Substitutions in an antibody Fv against a Paenibacillus HPr domain-containing protein

The surface that this antibody Fv covered on its target, an HPr domain-containing protein from Paenibacillus, was mostly helical and mixed exposed hydrophobic side chains with polar and positively charged ones. All structures and binding outcomes here were computed, and none was measured in an assay.

Target sequence: MLKKEQIIHFNQGLHLRPSNMIAYEARKFESDIRLSCNGKVADCKSALSLLQLGAQNGSTIGITVKGEDEAEAMNAILRILT

Starting Fv: VH: QVQLTESGPGLVAPSQSLSITCTVSGFSQTIYIEHWVRQPPGKGLEWLVVILGNGQTAYNSALKSRLSISKDNSKSQVFLKMNSLQTDDTAMYYCARDYDDVYWGQGTTLTVSS VL: DIELTQSPATLSVTPGDSVSLSCRASQSILDFLHWYQQKSHESPRLLIKYGDLLESGIPSRFSGSGSGTDFTLSINSVETEDFGMYFCQQTVEVPLTFGGGTKLEIK

Folding the sequences together gives this model.
Amino acid sequence: MLKKEQIIHFNQGLHLRPSNMIAYEARKFESDIRLSCNGKVADCKSALSLLQLGAQNGSTIGITVKGEDEAEAMNAILRILT
Amino acid sequence: QVQLTESGPGLVAPSQSLSITCTVSGFSQTIYIEHWVRQPPGKGLEWLVVILGNGQTAYNSALKSRLSISKDNSKSQVFLKMNSLQTDDTAMYYCARDYDDVYWGQGTTLTVSS
Amino acid sequence: DIELTQSPATLSVTPGDSVSLSCRASQSILDFLHWYQQKSHESPRLLIKYGDLLESGIPSRFSGSGSGTDFTLSINSVETEDFGMYFCQQTVEVPLTFGGGTKLEIK
Repeated sequence: MLKKEQIIHFNQGLHLRPSNMIAYEARKFESDIRLSCNGKVADCKSALSLLQLGAQNGSTIGITVKGEDEAEAMNAILRILT
Repeated sequence: QVQLTESGPGLVAPSQSLSITCTVSGFSQTIYIEHWVRQPPGKGLEWLVVILGNGQTAYNSALKSRLSISKDNSKSQVFLKMNSLQTDDTAMYYCARDYDDVYWGQGTTLTVSS
Repeated sequence: DIELTQSPATLSVTPGDSVSLSCRASQSILDFLHWYQQKSHESPRLLIKYGDLLESGIPSRFSGSGSGTDFTLSINSVETEDFGMYFCQQTVEVPLTFGGGTKLEIK
């Protein structure tokens, strides 16, 4: 299990377009990927779940990845969030 | 077990307003996402609106001026309201829960007729 | 709004036949396409998520393929319980539009 934090810089926050792209990338990996913000946790493979975080530009996102490909998955998610 | 049950007025006159309730059980409304979808008799499905676990909403823009969605987590209910009803609003109205699996209610029929 | 065009509108087949149903999007939706079955007087039932991911409890004779704009639902050896309507839905942007449907009916 890997855990990291990342500040996001999406001008409009985590709206549907970036949420779709994050979810699409996350579904390439077998690992369970969770994002957290504002006391809420989302399934990173579901764009609608990611919208529920209410993450704004400048928010700190917690990232938890667990699985066989967790290192590759963490790197891919960090790349999208930065 | 997950259950969704729609209830509504059945028959309304043109120009009046609709209020439909979806009563839910077996899941947390603070985590799960609820949609409303309608189906005119013998026709396809039309997505109307979604309400997220955090209370955020998104509407079908073609209907946005006439629709509102809300929920009451303490009563396990989701509400759809639609104003200025016309005969072509006649349809089966479904609520659905979304997140990991998708569950649909049985639907409730609305007939708009004078 | 993203339009989904399903073809053919109707398929008439005999049980045991294999069939393919088409869904074409007006612009790329990556893999954000779901397939639903709806039998007479029933609510829709999700069959396939994300173009090709078979839902739990759905028979393996159902499969999905495609990405971008062109998607296919395949049923290998149709059974009598498979007759009904099939709808595709995109989930890439609001409104989360459905296709017009394909009716699968007995010949």

Residues are numbered sequentially along each chain, not by an antibody scheme. In the starting model, the heavy chain covered target Leu48, Ser49, Leu51 and Gln52, while the light chain covered target Asn20, Tyr24 and Arg27. Each mutant was made from the best design so far, called the incumbent, and compared with it.

The first mutant, light-chain D31L and V94F, was predicted to bind more tightly than the starting Fv. In CDR-L3, Val94 had only grazed target Leu16, whereas Phe94 lay against target Leu48 and Leu51. In CDR-L1, Leu31 gave up the aspartate's salt bridge to target Arg27 but rested against that residue and Tyr24. Covering exposed leucines with a large ring may have outweighed the losses, which included heavy-chain contacts with target Gln52. Both substitutions were carried forward.

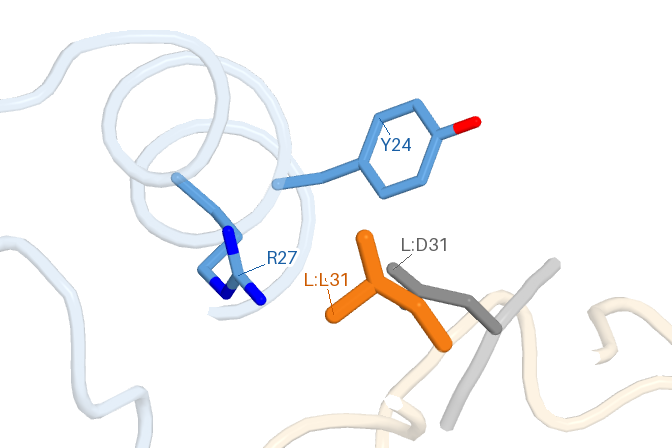
Light-chain D31L is shown near target Tyr24 and Arg27, with the old side chain in gray, the new one in orange and target residues in blue. Only one of the repeated predictions is pictured each time, with dashes for its possible hydrogen bonds; the text follows the consensus of the predictions, so the two can differ.

Heavy-chain L52F with light-chain L96K was disfavored by the calculation. In CDR-H2, Leu52 had touched target Leu51 and Gln52, but the phenylalanine kept only Leu51. Light-chain Lys96 found no steady partner where leucine had brushed target Leu48. The Fv shifted, and light-chain Phe94 lost target Leu51. New polar contacts to target Arg27 apparently did not compensate, and the incumbent stayed.

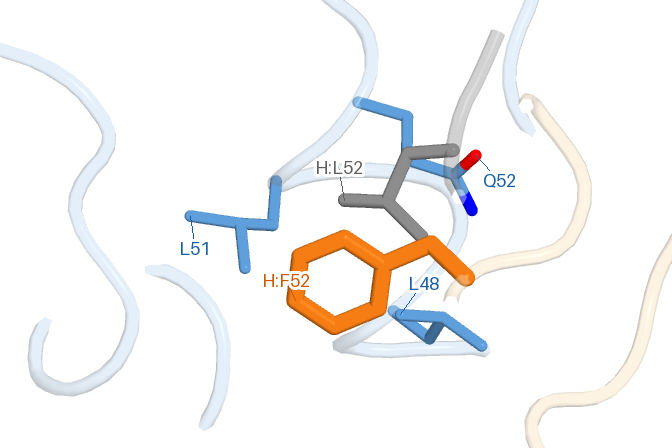
Heavy-chain L52F is shown with target Leu48, Leu51 and Gln52.

With light-chain F32I and V92F, the modelled interface improved. In CDR-L1, Phe32 had lain against target Ala23 and Tyr24, and the smaller isoleucine met Asn20 instead. In CDR-L3, position 92 exchanged a backbone hydrogen bond to target Asn20 for packing against Arg17, whose long, flat-ended side chain can suit an aromatic ring. Other Fv residues gained contacts with target Asn20 and Arg27. This mutant became the incumbent, with the credit belonging to the pair.

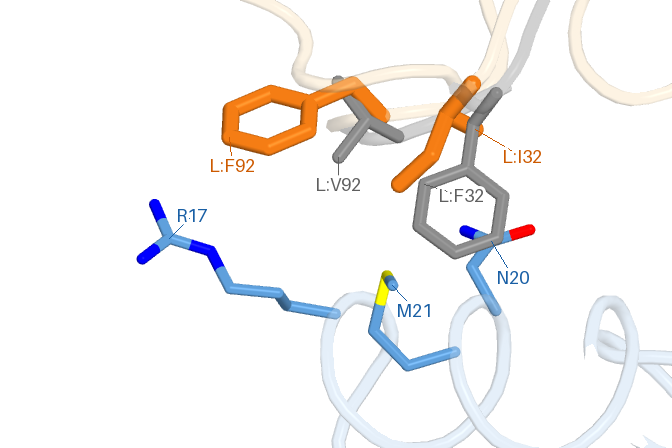
Light-chain F32I and V92F are shown with target Arg17, Asn20 and Met21, the old binder being laid onto the new pose.

Heavy-chain I33V combined with light-chain L31D, a return to the starting aspartate, was predicted to bind much more tightly. Light-chain Asp31 recovered its salt bridge to target Arg27 and stayed against Tyr24. In CDR-H1, Ile33 had pressed on target Leu48 and Ser49, whereas valine only skimmed Leu48 and Gln52. The pose shifted: heavy-chain Asp98 reached target Leu48, heavy-chain Tyr99 hydrogen-bonded to target Ser49, and the backbone of heavy-chain Ile31 regained its bond to target Gln52. A smaller side chain may have let neighboring residues settle, though its effect was not separated from that of the salt bridge. Both substitutions entered the incumbent.

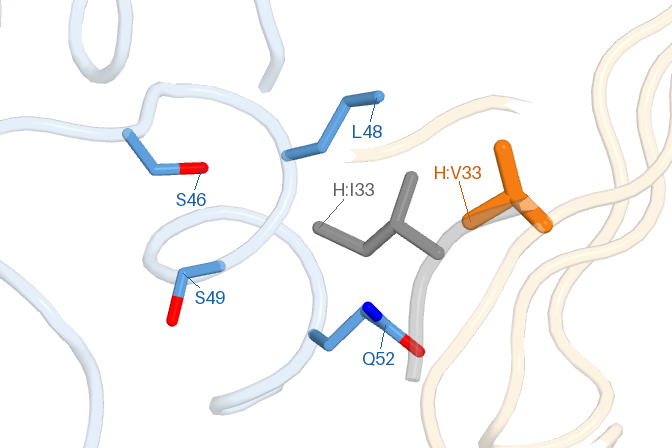
Heavy-chain I33V is shown with target Ser46, Leu48, Ser49 and Gln52.

Light-chain Y50F and F92Y left the prediction essentially unchanged. Position 50, in CDR-L2, still lay against target Arg27 without its hydroxyl. In the incumbent's pose, light-chain Phe92 touched target Arg17, Asn20 and Met21 and made a backbone hydrogen bond to Asn20, and tyrosine kept all but the Met21 contact. The rings seemed to matter more than the hydroxyls. Neither substitution was kept.

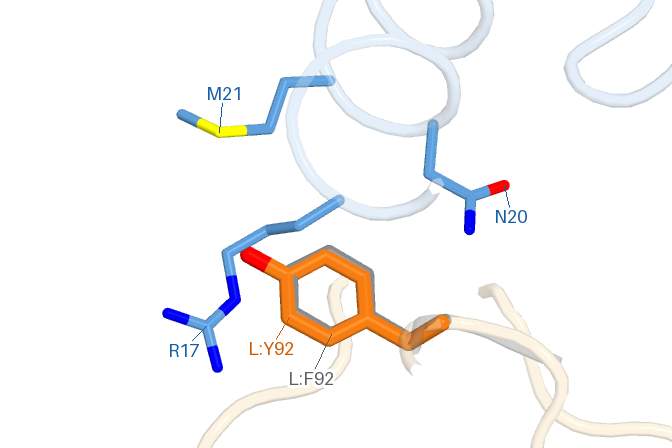
Light-chain F92Y is shown with target Arg17, Asn20 and Met21.

The calculation strongly disfavored heavy-chain G53N with Y99R. In CDR-H3, Tyr99 had packed against target Leu48 and Ser49 and hydrogen-bonded to the serine, while arginine held no lasting contact. The backbone hydrogen bonds from heavy-chain positions 53 and 31 to target Gln52 also disappeared. A flexible, charged side chain was probably a poor replacement for the ring, and glycine may have allowed a closer approach than asparagine.

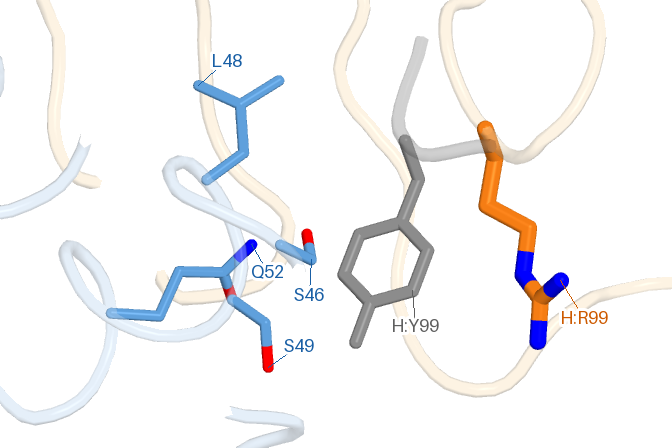
Heavy-chain Y99R is shown with target Ser46, Leu48, Ser49 and Gln52.

Light-chain D31S and I32R were expected to hurt binding greatly. Ser31 stayed against target Tyr24 but could not form the salt bridge to Arg27. Arg32 kept contact with target Asn20 and added a hydrogen bond to it, yet brought its positive charge close to target Arg27. Replacing attraction with repulsion plausibly cost more than the hydrogen bond returned.

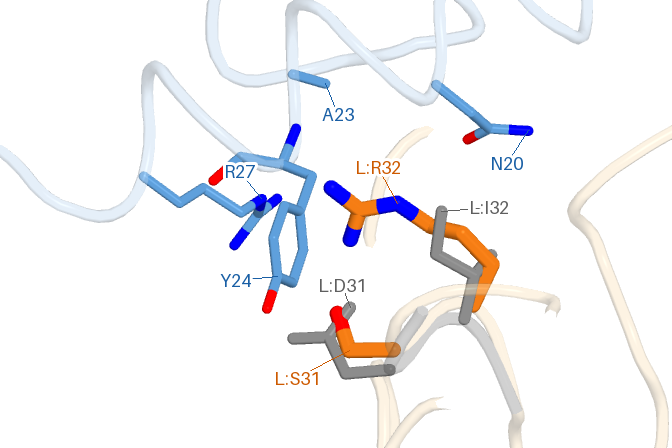
Light-chain I32R and D31S are shown with target Asn20, Ala23, Tyr24 and Arg27.

A mutant carrying light-chain L30M and E93D was predicted to bind about as tightly as the incumbent, which was retained. Methionine covered target Met21 and Tyr24 as leucine had, and aspartate preserved the glutamate's packing and salt bridge with target Arg17. Each substitution conserved its position's chemistry, which likely explained the tolerance.

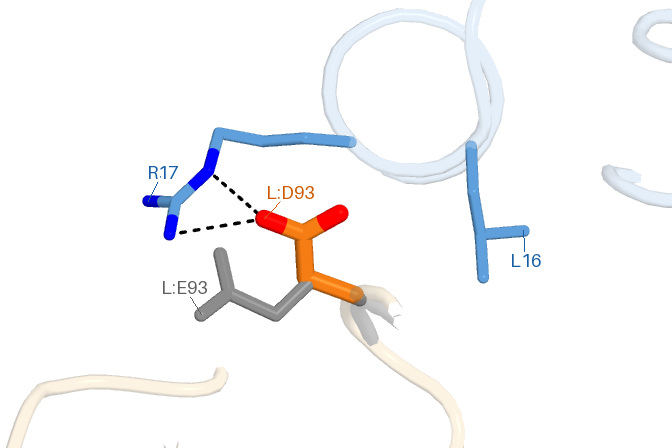
Light-chain E93D is shown with target Leu16 and Arg17.

After heavy-chain D98E and Y99L, the modelled interface deteriorated sharply. Glu98 still touched target Leu48, but Leu99 lost the tyrosine's hold on target Leu48 and Ser49, suggesting that hydrophobicity alone was not enough there. Elsewhere, a backbone hydrogen bond to target Gln52 passed from heavy-chain Ile31 to Tyr32, and light-chain Phe92 lost target Met21.

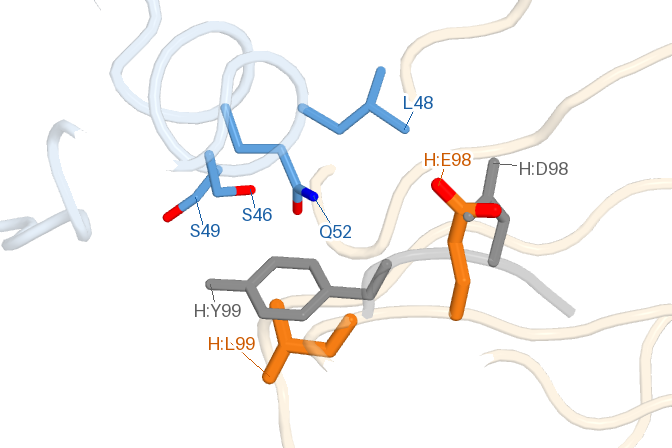
Heavy-chain Y99L and D98E are shown with target Ser46, Leu48, Ser49 and Gln52.

The mutant with heavy-chain E34D and Y99A was predicted to bind far more weakly. Position 34 had no steady target contact before or after, so any effect from it was presumably indirect. Alanine, lacking both ring and hydroxyl, kept none of the tyrosine's contacts. Heavy-chain Asp98 also came off target Leu48, and heavy-chain Ile31 and Asn54 lost the hydrogen bonds from their backbones to target Gln52.

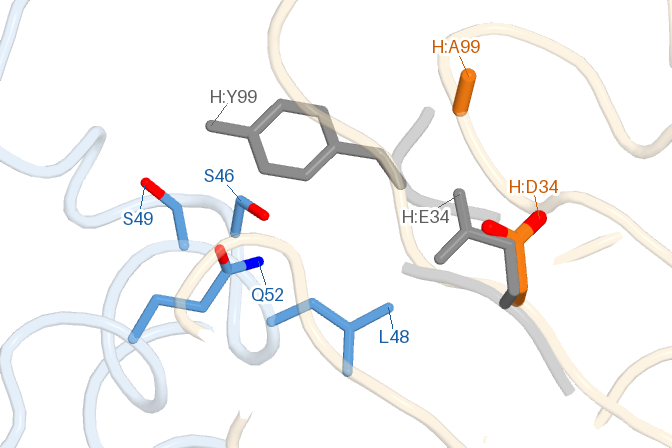
Heavy-chain Y99A and E34D are shown with target Ser46, Leu48, Ser49 and Gln52.

Pairing heavy-chain I31K with light-chain F94L was expected to hurt. Heavy-chain Lys31 preserved the backbone hydrogen bond to target Gln52. Light-chain Phe94 had spanned target Leu16 and Leu51 in the incumbent, but leucine reached only Leu16. Reduced hydrophobic coverage was a plausible cause, although a cost from the lysine could not be excluded.

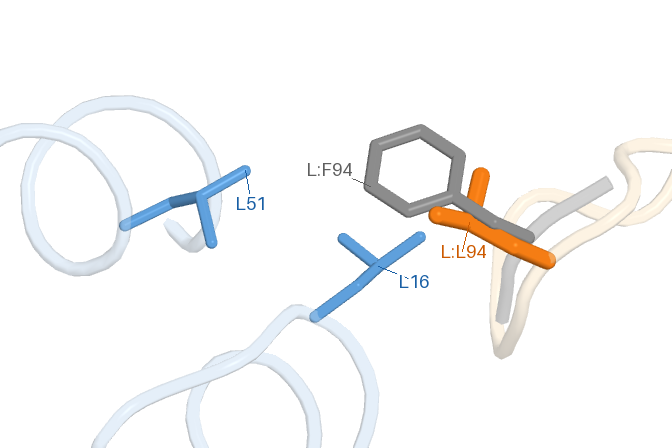
Light-chain F94L is shown with target Leu16 and Leu51.

Light-chain L30V and Y50D were disfavored by the calculation. Val30 maintained the leucine's contacts with target Met21 and Tyr24. Asp50, however, scarcely reached target Arg27, against which the tyrosine had rested. An opposite charge on a short side chain apparently did not replace the broad face of a ring.

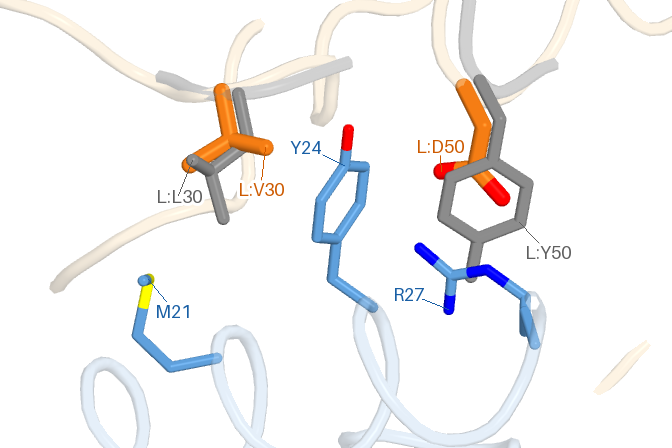
Light-chain L30V and Y50D are shown with target Met21, Tyr24 and Arg27.

Heavy-chain N54Q and Q56T made no appreciable difference to predicted binding. In CDR-H2, Asn54 had packed against and hydrogen-bonded with target Gln52, whereas glutamine only brushed Lys40 and Gln52. Thr56 lost marginal contacts with target Leu51 and Gly54. The contacts did not explain why these losses cost so little. The incumbent remained.

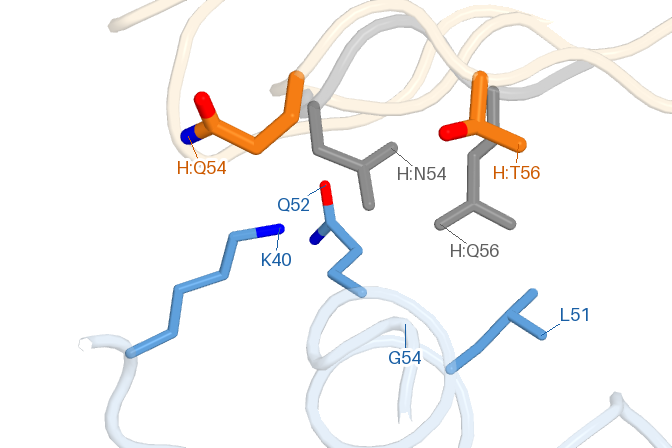
Heavy-chain N54Q and Q56T are shown with target Lys40, Leu51, Gln52 and Gly54.

With heavy-chain I31L and light-chain F92Y, the Fv was predicted to bind more weakly. Heavy-chain Leu31 lost the backbone hydrogen bond to target Gln52, while light-chain Tyr92 again kept target Arg17 and Asn20 but not Met21. Because F92Y had appeared earlier in a neutral mutant, I31L was the likelier cause, though it was never tested alone.

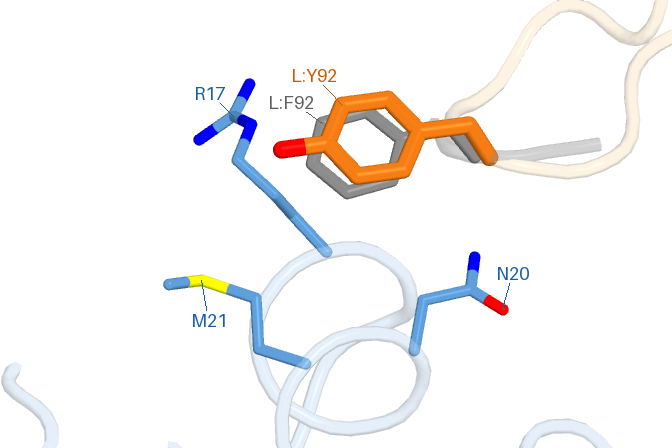
Light-chain F92Y is shown beside target Arg17, Asn20 and Met21.

Heavy-chain V33S and light-chain Y50A made the modelled interface deteriorate severely. Light-chain Ala50 lost the tyrosine's contact with target Arg27, and heavy-chain Ser33 lost the valine's faint touch on target Leu48 while still grazing Gln52. Removing the ring probably contributed, and serine may have been too small or too polar beside a leucine.

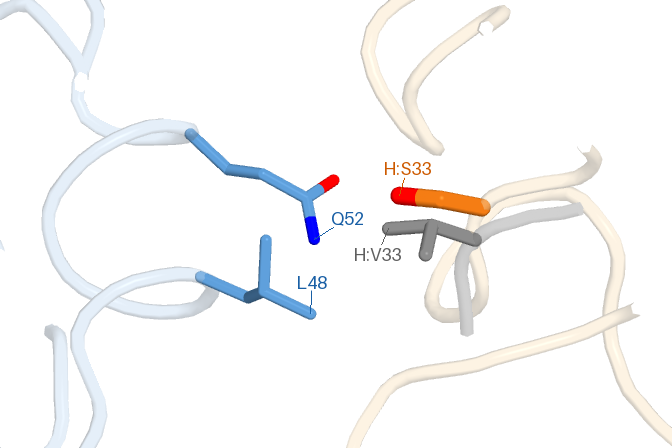
Heavy-chain V33S is shown with target Leu48 and Gln52.

Heavy-chain Y99H with light-chain Y50D was expected to hurt binding. Histidine, although aromatic, kept none of the tyrosine's contacts with target Leu48 and Ser49. This time light-chain Asp50 did lie against target Arg27 and form a salt bridge, but the pair still fell short of the incumbent.

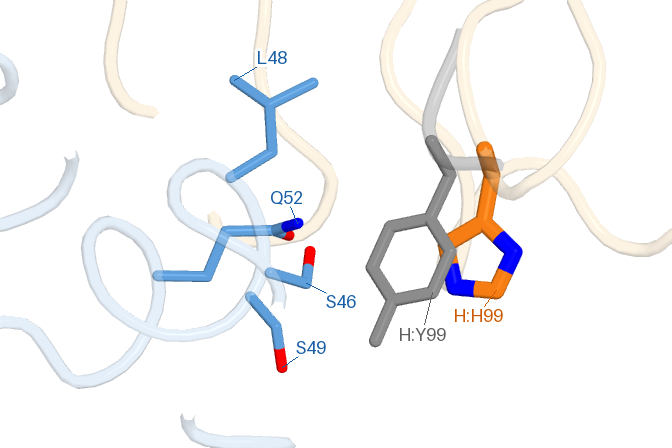
Heavy-chain Y99H is shown with target Ser46, Leu48, Ser49 and Gln52.

The best design overall was the fourth mutant, which differed from the start by heavy-chain I33V and light-chain F32I, V92F and V94F. It was predicted to bind far more tightly than the starting Fv, and its interface was modelled with confidence.

Final Fv: VH: QVQLTESGPGLVAPSQSLSITCTVSGFSQTIYVEHWVRQPPGKGLEWLVVILGNGQTAYNSALKSRLSISKDNSKSQVFLKMNSLQTDDTAMYYCARDYDDVYWGQGTTLTVSS VL: DIELTQSPATLSVTPGDSVSLSCRASQSILDILHWYQQKSHESPRLLIKYGDLLESGIPSRFSGSGSGTDFTLSINSVETEDFGMYFCQQTFEFPLTFGGGTKLEIK

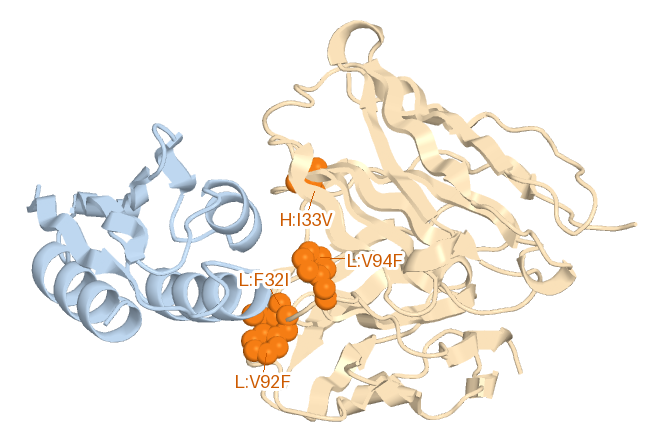
The whole final complex is shown with the target in pale blue, the binder in pale orange and the side chains that differ from the start as orange spheres.

On the light chain, the predictions favored meeting each target arginine with an acid and an aromatic ring: Asp31 and Tyr50 for target Arg27, and Glu93 and Phe92 for target Arg17. Exchanging tyrosine and phenylalanine at those ring positions was tolerated, as was aspartate at 93. They also favored hydrophobic light-chain residues, with Phe94 across target Leu16 and Leu51, Ile32 against target Asn20, and leucine or methionine at 30 over target Met21 and Tyr24. On the heavy chain, they favored Tyr99 against target Leu48 and Ser49, a compact valine at 33, Leu52 over target Leu51 and Gln52, and backbone hydrogen bonds from Ile31 and Gly53 to target Gln52.

Because substitutions came in pairs, these preferences remained inferences. The changes that the predictions most clearly argued against were replacing heavy-chain Tyr99, removing the ring at light-chain position 50, and trading the negative charge beside target Arg27 for a positive one.